# Designing a small helical binder for a DUF982 domain

A histidine sets the character of this site: aromatic and polar, it can both pack and hydrogen-bond. It lies on a helix of the target, a DUF982 domain-containing protein from Rhizobium sp. NFR07, with arginines, an aspartate and greasy side chains around it. The binder is a 90-residue helical minibinder.

Target sequence: MSILTGDDMMESTTHDDRIIYLWQRPVHIQIRHGWPQRIDGPTRALLFMETEWPGPRGYHYHTARAACIGVTEQRCDSEVARDAFIAAAMEARLIA

Starting binder: SRERLAEALRAYLRFMRRRHPELFERLVEAADDEEASRRILREHYSSRGSALLPYIAEVFFSVLRAMAGGSKGSARAFRAELRKVRNSRQ

Structure prediction before any mutation:
């Protein structure tokens, strides 16, 4: 049984989870010879790291990935994950 | 882009304080000495992945020299940034 007021099953489920994890300030990524990108939270960061990551996947890459996943599982603060993502971007030479 | 590099430096120092607090405190103590700071970072990262270490040290001190207007002030600027991060609530 839900500990909420009992209207829990009437709530729409879908649409705003990304917003509750957004970073106060986006991270600006510069891919060499590419377009600059704004990464505004851990969900976008995970997608970028999985599908568009042009640099090495080293110590900080794995730490950042784990932190961003942790945010979506409520195990990590969103701004802590932002710091980890910036470290990974520095590792990959994506901060200009 | 100096602002972005300075923000990245501060983010990295917060990461270090959280994940490697003994390393962070050693850096605070040695921050007036760029060579000592580089040595501390080298010792720490040599066992984790040496490919990162030269870049992190190079980026930090390059940014600090730009902020301080020369290499003589870079160690002092690094100390100032470390102390700001140490005193923050995060």
């Amino acid at each position: 049984m839900s500990i909420l007021t009992g209207d829990d099953m009437m709530e729409s489920t879908t649409h705003d989870d990304r917003i509750i994890y957004l970073w106060q300030r986006p991270v600006h990524i510069q891919i060499r010879h590419g377009w600059p990108q704004r990464i505004d939270g851990p969900t976008r960061a995970l997608l970028f790291m999985e599908t568009e990551w042009p640099g090495p996947r080293g110590y900080h890459y794995h730490t950042a990935r784990a932190a961003c996943i942790g945010v979506t599982e409520q195990r990590c603060d969103s701004e802590v994950a932002r710091d980890a993502f910036i470290a990974a971007a520095m590792e990959a030479r994506l901060i200009a | 882009s100096r602002e972005r590099l300075a923000e990245a430096l501060r983010a990295y120092l917060r990461f270090m304080r959280r994940r490697h607090p003994e390393l962070f405190e050693r850096l605070v103590e040695a921050a007036d000495d760029e060579e000592a700071s580089r040595r501390i970072l080298r010792e720490h990262y040599s066992s984790r992945g040496s490919a990162l270490l030269p870049y992190i040290a190079e980026v930090f001190f390059s940014v600090l020299r730009a902020m301080a207007g020369g290499s003589k002030g870079s160690a002092r600027a690094f100390r100032a940034e470390l102390r700001k991060v140490r005193n923050s609530r995060q």

The histidine is the target's His60. Near it lie the target's Met90 and Ile95, both nonpolar, and the charged Arg25, Arg82, Asp83 and Arg93. The binder meets them mainly through its helices 1 and 4.

Structures and outcomes alike are computed, not measured: a model predicts each interface and scores how binding changes. Each step tests its swaps on the incumbent, the best design so far.

## 1. Ala11His/Tyr55Trp

One swap is in the binder's helix 1, the other in helix 4. The pair comes out far behind in the prediction, so the incumbent stays. Ala11 sits against the target's Asp83 and Ile86, and Tyr55 against Met90 and Arg93. With the swaps, the model finds no placement it trusts. Both new side chains are bulkier, and perhaps there is no room for them.

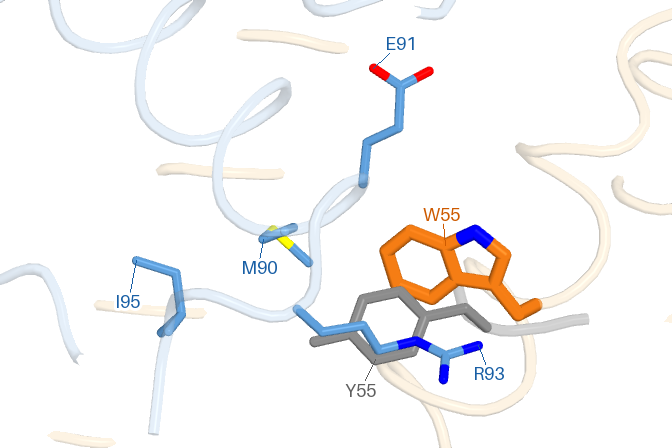
Tyr55Trp laid onto the earlier pose, old side chain gray and new one orange, near the target's Met90, Glu91, Arg93 and Ile95 in blue. Here and below, any dashes link polar atoms that lie close in one sampled model; the discussion ignores those that don't recur across predictions.

## 2. Ser1Ala/Glu7Tyr/Phe15Arg

This trio is far inferior by the score, and the incumbent is kept. Ser1, in the leading loop, hydrogen-bonds to the backbone of the target's Ala96. On helix 1, Glu7 forms salt bridges with Arg25 and Arg82, while Phe15 packs against His60, Thr63 and Ala84. The new interface can't be placed reliably. Tyrosine has no negative charge to offer two arginines, a likely part of the loss.

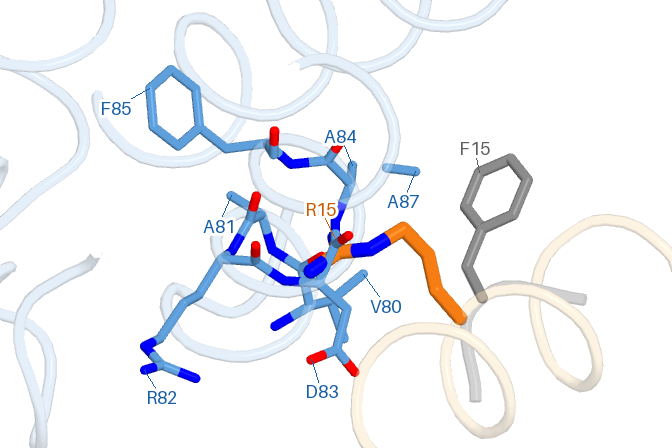
Phe15Arg laid onto the earlier pose, near the target's Arg82, Asp83, Ala84 and Ala87.

## 3. Arg4Ala/Glu7Met/Ala8Ser

Predicted binding is far weaker with these three helix 1 swaps, which are dropped. In the incumbent, Arg4 lies on the target's His28, Glu7 pairs with Arg25 and Arg82, and Ala8 touches Met90 and Ile95. None of these contacts can be confirmed afterwards. Methionine, like tyrosine before it, can't replace glutamate's charge, which may matter here.

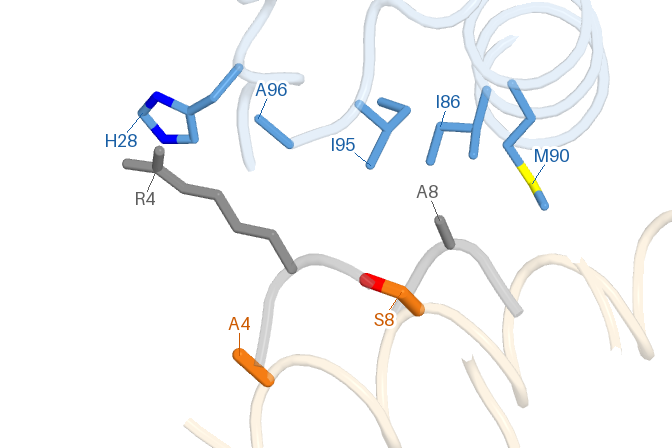
Ala8Ser and Arg4Ala laid onto the earlier pose, near the target's His28, Met90, Ile95 and Ala96.

## 4. Arg4Ser/Ala8Leu

The pair comes out behind in the prediction, plainly though not drastically, and the incumbent stands. This time the pose is readable. Ser4 no longer holds the target's His28, and Leu8 keeps Ile95 but loses Met90. Serine is probably too short to replace arginine's reach, and the larger side chain at position 8 brings no extra contact.

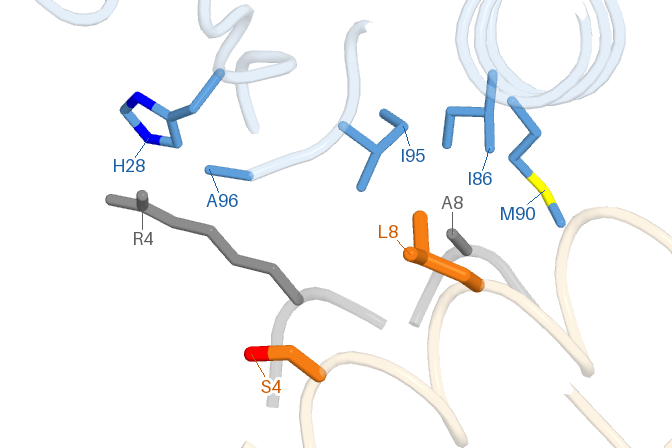
Ala8Leu and Arg4Ser, near the target's His28, Met90 and Ile95.

## 5. Arg14Tyr/Tyr55Phe/Phe60Leu

By the score this combination is far inferior, and it goes no further. Arg14, on helix 1, forms a salt bridge with the target's Asp83, although Arg82 lies uncomfortably close. On helix 4, Tyr55 packs against Met90 and Arg93, and Phe60 against Met90. No dependable pose survives. Losing the positive charge opposite Asp83 is one plausible cause, but the three swaps can't be separated.

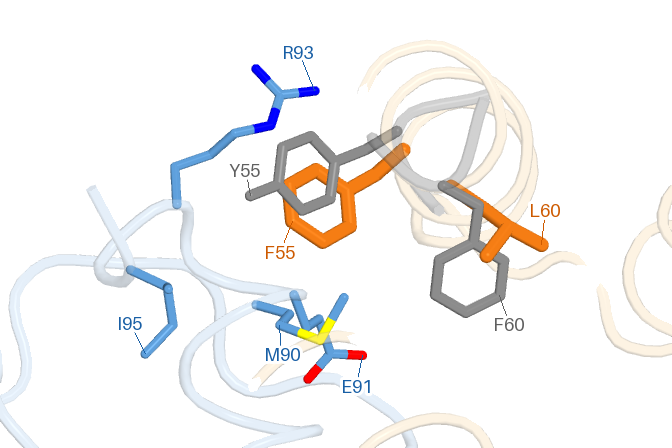
Tyr55Phe and Phe60Leu laid onto the earlier pose, near the target's Met90, Glu91, Arg93 and Ile95.

## 6. Tyr12Trp/Tyr45Arg/Arg48His

Predicted binding is much weaker, so the incumbent remains. Tyr12, on helix 1, packs against the target's His60, Ala87 and Met90. Tyr45 and Arg48, on helix 3, have only marginal contact with His60 and Tyr59. The model is unsure where everything goes after the change. Tryptophan is aromatic too, but its extra size may not suit the space Tyr12 fills.

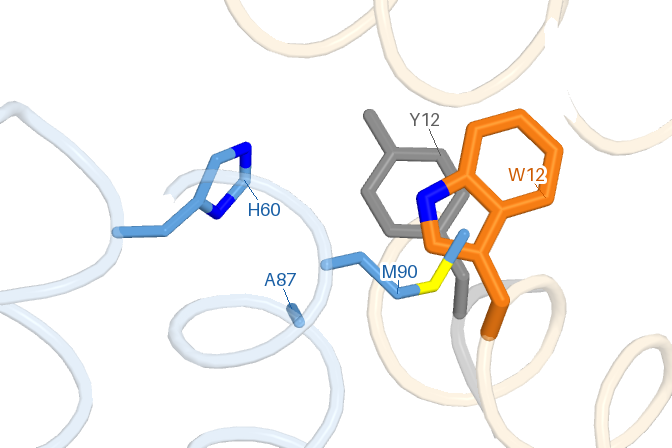
Tyr12Trp laid onto the earlier pose, near the target's His60, Ala87 and Met90.

## 7. Ile56Met/Val63Tyr

Both swaps are on helix 4, and together they come out ahead in the prediction, becoming the new incumbent. Ile56 only grazes the target's His60, whereas Met56 packs against His60 and Glu91. Val63 has no lasting contact; Tyr63 packs against Met90 and Ile95 and hydrogen-bonds to the backbone of Ile95. The binder's Tyr45 also gains packing and a hydrogen bond at His60. Tyrosine's mix of ring and hydroxyl probably suits this partly greasy edge.

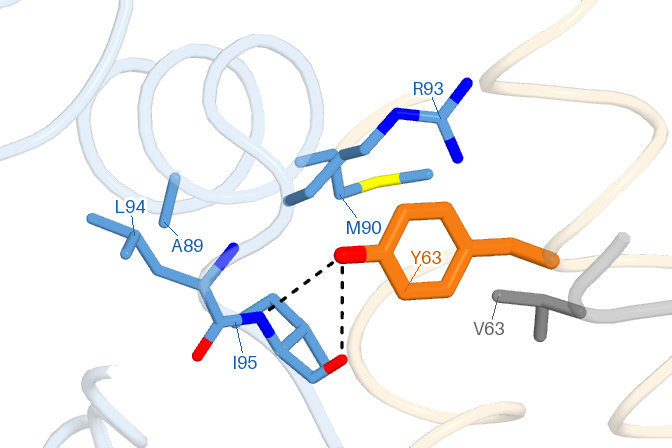
Val63Tyr with the old binder laid onto the new pose, near the target's Met90, Arg93, Leu94 and Ile95.

## 8. Ala8Met/Arg18Gln

This helix 1 pair is inferior by a wide margin in the prediction, and is discarded. Ala8 now packs on the target's Ile95 alone, while Arg18 lies on Val80 and forms a salt bridge with Asp83. The altered interface has no trustworthy pose. Glutamine is neutral, so it can't keep that salt bridge, a possible reason for the drop.

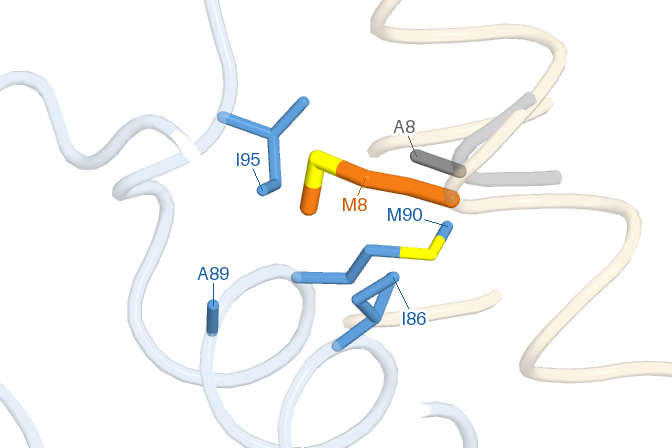
Ala8Met laid onto the earlier pose, near the target's Ile86, Ala89, Met90 and Ile95.

## 9. Ser1Gly/Ala11Gly

Two glycines leave the design far behind in the prediction, and the incumbent holds. Ser1 has only a light touch on the target's Ala96 by now, but Ala11 still packs against Asp83 and Ile86. The new contacts can't be read with confidence. Glycine has no side chain to fill the gap at position 11, which may be costly.

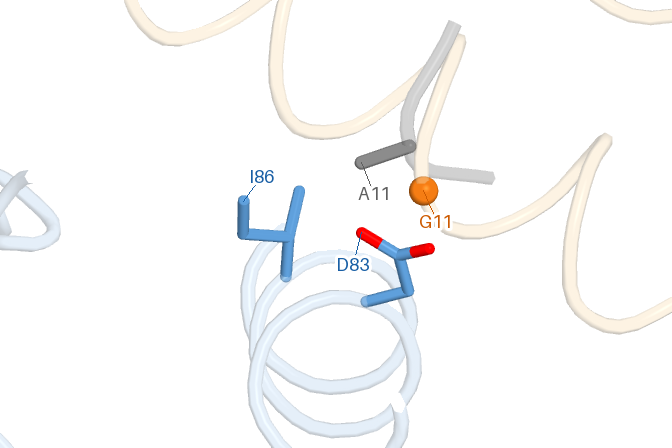
Ala11Gly laid onto the earlier pose, near the target's Asp83 and Ile86.

## 10. Leu9Ser/Tyr12Met/Arg18Ala

All three swaps are on helix 1, and predicted binding falls a long way; the incumbent stays. Leu9 merely brushes the target's Met90. Tyr12 packs against His60, Ala87 and Met90, and Arg18 holds Val80 and Asp83. The model commits to no clear arrangement after the swaps. Methionine is greasy but not aromatic, perhaps a poor exchange beside His60.

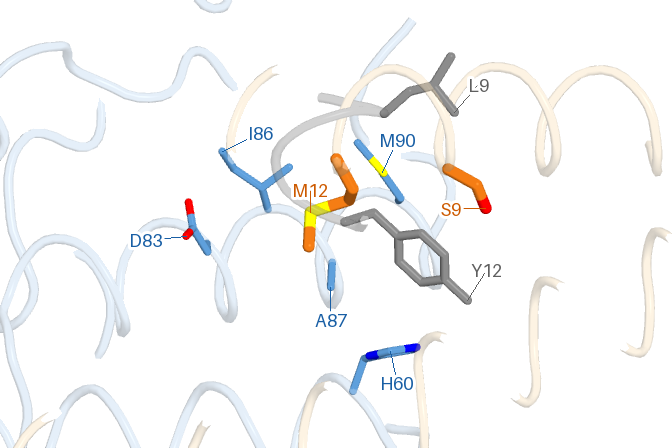
Tyr12Met and Leu9Ser, near the target's His60, Asp83, Ile86, Ala87 and Met90.

## 11. Phe15Val/Ser62Glu

This pair, one swap on helix 1 and one on helix 4, is superior by the score and becomes the incumbent. Phe15 gives up the target's Tyr59, His60, Thr63 and Ala84, and Val15 packs on Asp83 instead. The binder's Arg19 now hydrogen-bonds to Tyr59 and packs on Thr63. Ser62 hardly meets Arg93, but Glu62 forms a salt bridge with it. That pairing of opposite charges likely helps, though the swaps aren't tested apart.

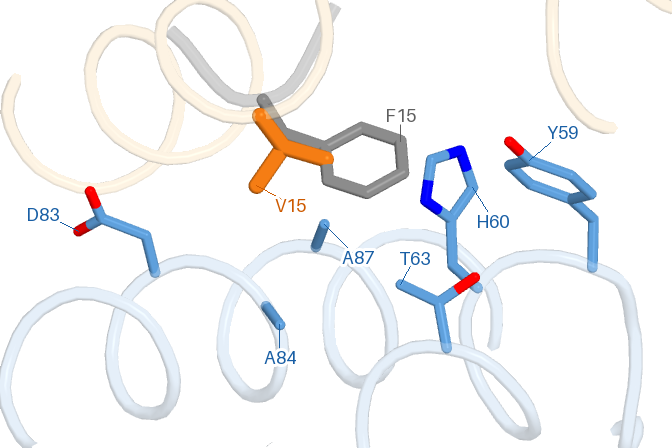
Phe15Val, near the target's Tyr59, His60, Thr63, Asp83, Ala84 and Ala87.

## 12. Arg4Leu/Glu7Tyr/Leu52Ile

The result is far weaker predicted binding, and nothing is carried forward. Arg4 packs on the target's His28, Glu7 bridges to Arg25 and Arg82, and Leu52, in a loop, rests on Gly58. None of this is recovered in a believable pose. As before, removing the negative charge at position 7 is a reasonable suspect.

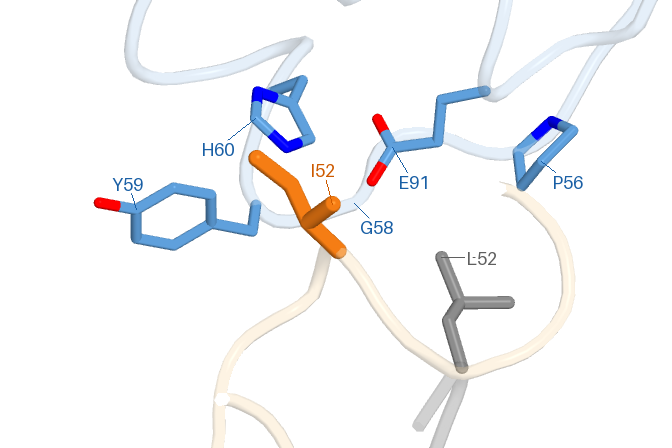
Leu52Ile laid onto the earlier pose, near the target's Gly58, Tyr59, His60 and Glu91.

## 13. Leu5Asn/Leu52Val/Val59Pro

The design drops far behind in the prediction, and the incumbent is unchanged. Yet the contacts shift little. Asn5 keeps the light touch of Leu5 on the target's Ile95 and Ala96, Val52 lets go of Gly58, and Pro59 grazes Arg93 but not Met90. Tyr12 even regains Ala87. Contacts alone don't explain so large a fall; proline's tendency to disrupt helices may contribute, since position 59 is in helix 4.

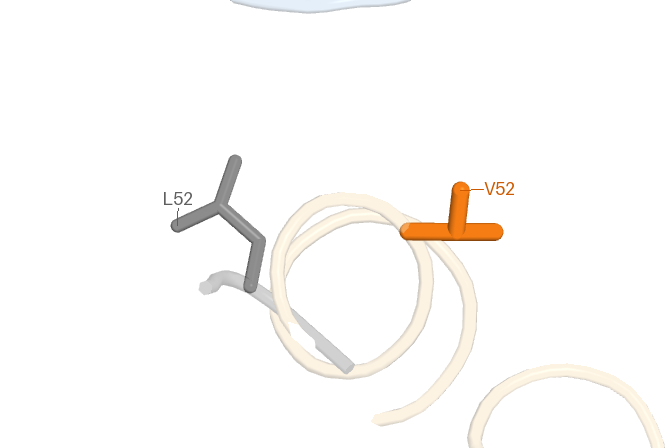
Leu52Val with the old binder laid onto the new pose, where no target residue is close enough to be drawn.

## 14. Val15His/Glu62Ser/Tyr63Val

The score puts this trio far below the incumbent, which stays. Two of the swaps restore the starting side chains at positions 62 and 63. At stake are Val15's packing on the target's Asp83, Glu62's salt bridge with Arg93, and Tyr63's contacts with Met90 and Ile95. No firm pose replaces them. Serine carries no charge for Arg93, which probably hurts.

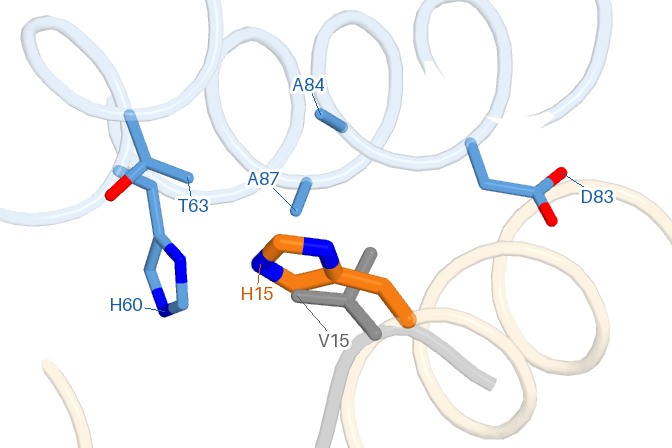
Val15His, near the target's His60, Thr63, Asp83, Ala84 and Ala87.

## 15. Glu7Tyr/Tyr12Phe

With these two helix 1 swaps, the design is much inferior in the prediction and is set aside. Glu7 still pairs with the target's Arg25 and Arg82, and Tyr12 packs on His60 and Met90. Afterwards the interface is uncertain. Phenylalanine keeps the ring and loses only a hydroxyl, so the missing charge at position 7 may weigh more, but the pair can't settle it.

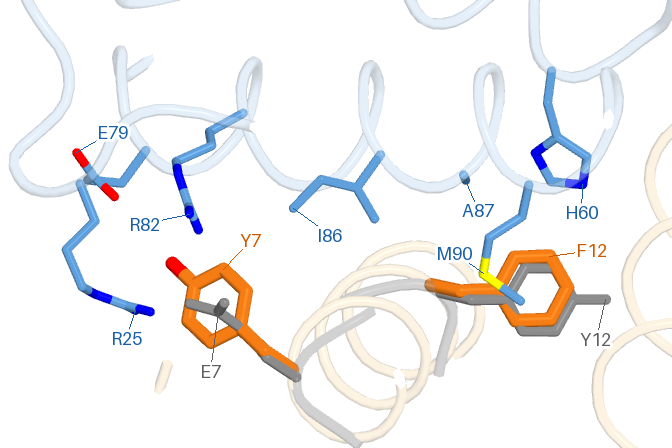
Glu7Tyr and Tyr12Phe laid onto the earlier pose, near the target's Arg25, His60, Arg82 and Met90.

## 16. Glu7Ala/Met56Tyr/Tyr63His

Predicted binding weakens greatly, and the incumbent is retained. The swaps touch three working contacts: Glu7 with the target's Arg25 and Arg82, Met56 with His60 and Glu91, and Tyr63 with Met90 and Ile95. The model can't say with confidence what follows. Alanine is both small and uncharged, so it probably leaves the arginines without a partner.

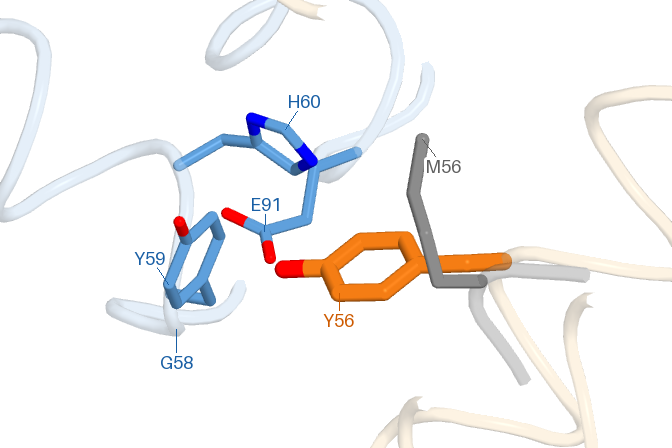
Met56Tyr laid onto the earlier pose, near the target's Gly58, Tyr59, His60 and Glu91.

## 17. Met16Ile/Arg48Leu/Leu52Lys

These swaps, in helix 1, helix 3 and a loop, come out ahead in the prediction and form the new incumbent. Arg48 only skims the target's Tyr59, while Leu48 packs on it, and the binder's Leu53 joins in. Met16's faint touch on His60 disappears, as does Leu52's contact with Gly58. Greasy leucine probably suits the tyrosine ring better than charged arginine does.

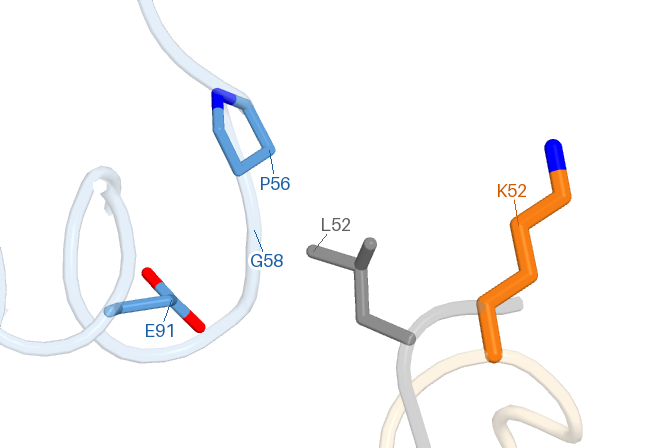
Leu52Lys, near the target's Pro56, Gly58 and Glu91.

## 18. Tyr45Gln/Glu62Trp

The pair is far inferior by the score, so the incumbent stands. Tyr45, on helix 3, packs on and hydrogen-bonds to the target's His60, and Glu62, on helix 4, forms a salt bridge with Arg93. Neither contact can be placed reliably after the change. Tryptophan can't supply the negative charge that Arg93 meets in glutamate, a likely share of the loss.

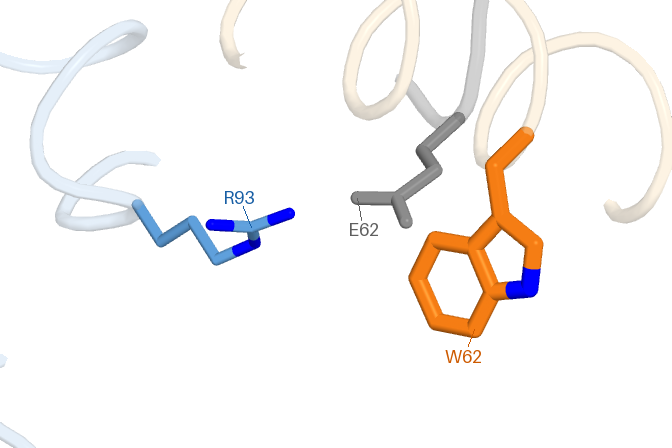
Glu62Trp laid onto the earlier pose, near the target's Arg93.

## The best design

The overall best is the design formed at step 17, far ahead of the starting binder in the prediction.

Final binder: SRERLAEALRAYLRVIRRRHPELFERLVEAADDEEASRRILREHYSSLGSAKLPYMAEVFFEYLRAMAGGSKGSARAFRAELRKVRNSRQ

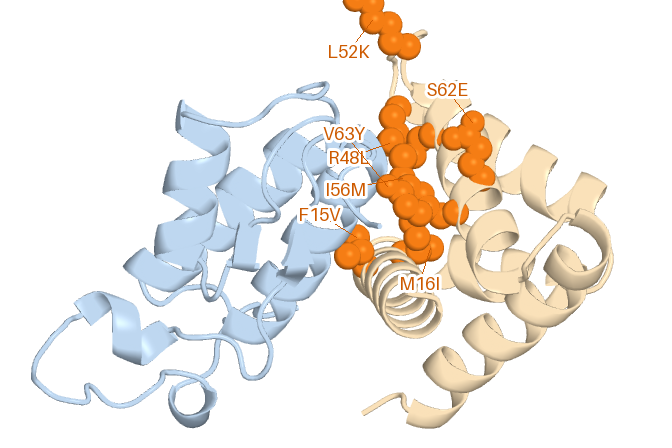
The whole final complex, target pale blue and binder pale orange, with the side chains that differ from the start as orange spheres.

## What this target wants from a binder

The predictions favor charges that match the target's. Glutamate at binder position 7 faces Arg25, and every tested replacement, all uncharged, falls behind. Glutamate at 62 faces Arg93, where serine and tryptophan both do worse. Arginine at 14 answers Asp83; arginines at 4 and 18 also look worth keeping.

Around His60, the predictions favor tyrosine at 12 and 45 and methionine at 56. Tyrosine at 63 serves Met90, Ile95 and the nearby backbone, and leucine at 48 suits Tyr59. Alanine looks best at 8 and 11: larger side chains lose at both, and so does glycine at 11. Position 15 accepts valine, but not arginine or histidine.

What to avoid, then, is uncharged side chains opposite the arginines, bulk where helix 1 runs close, and proline within helix 4. Position 52 teaches less, since its lysine makes no lasting contact. These lessons keep some doubt, because every swap is tested in company and none is isolated.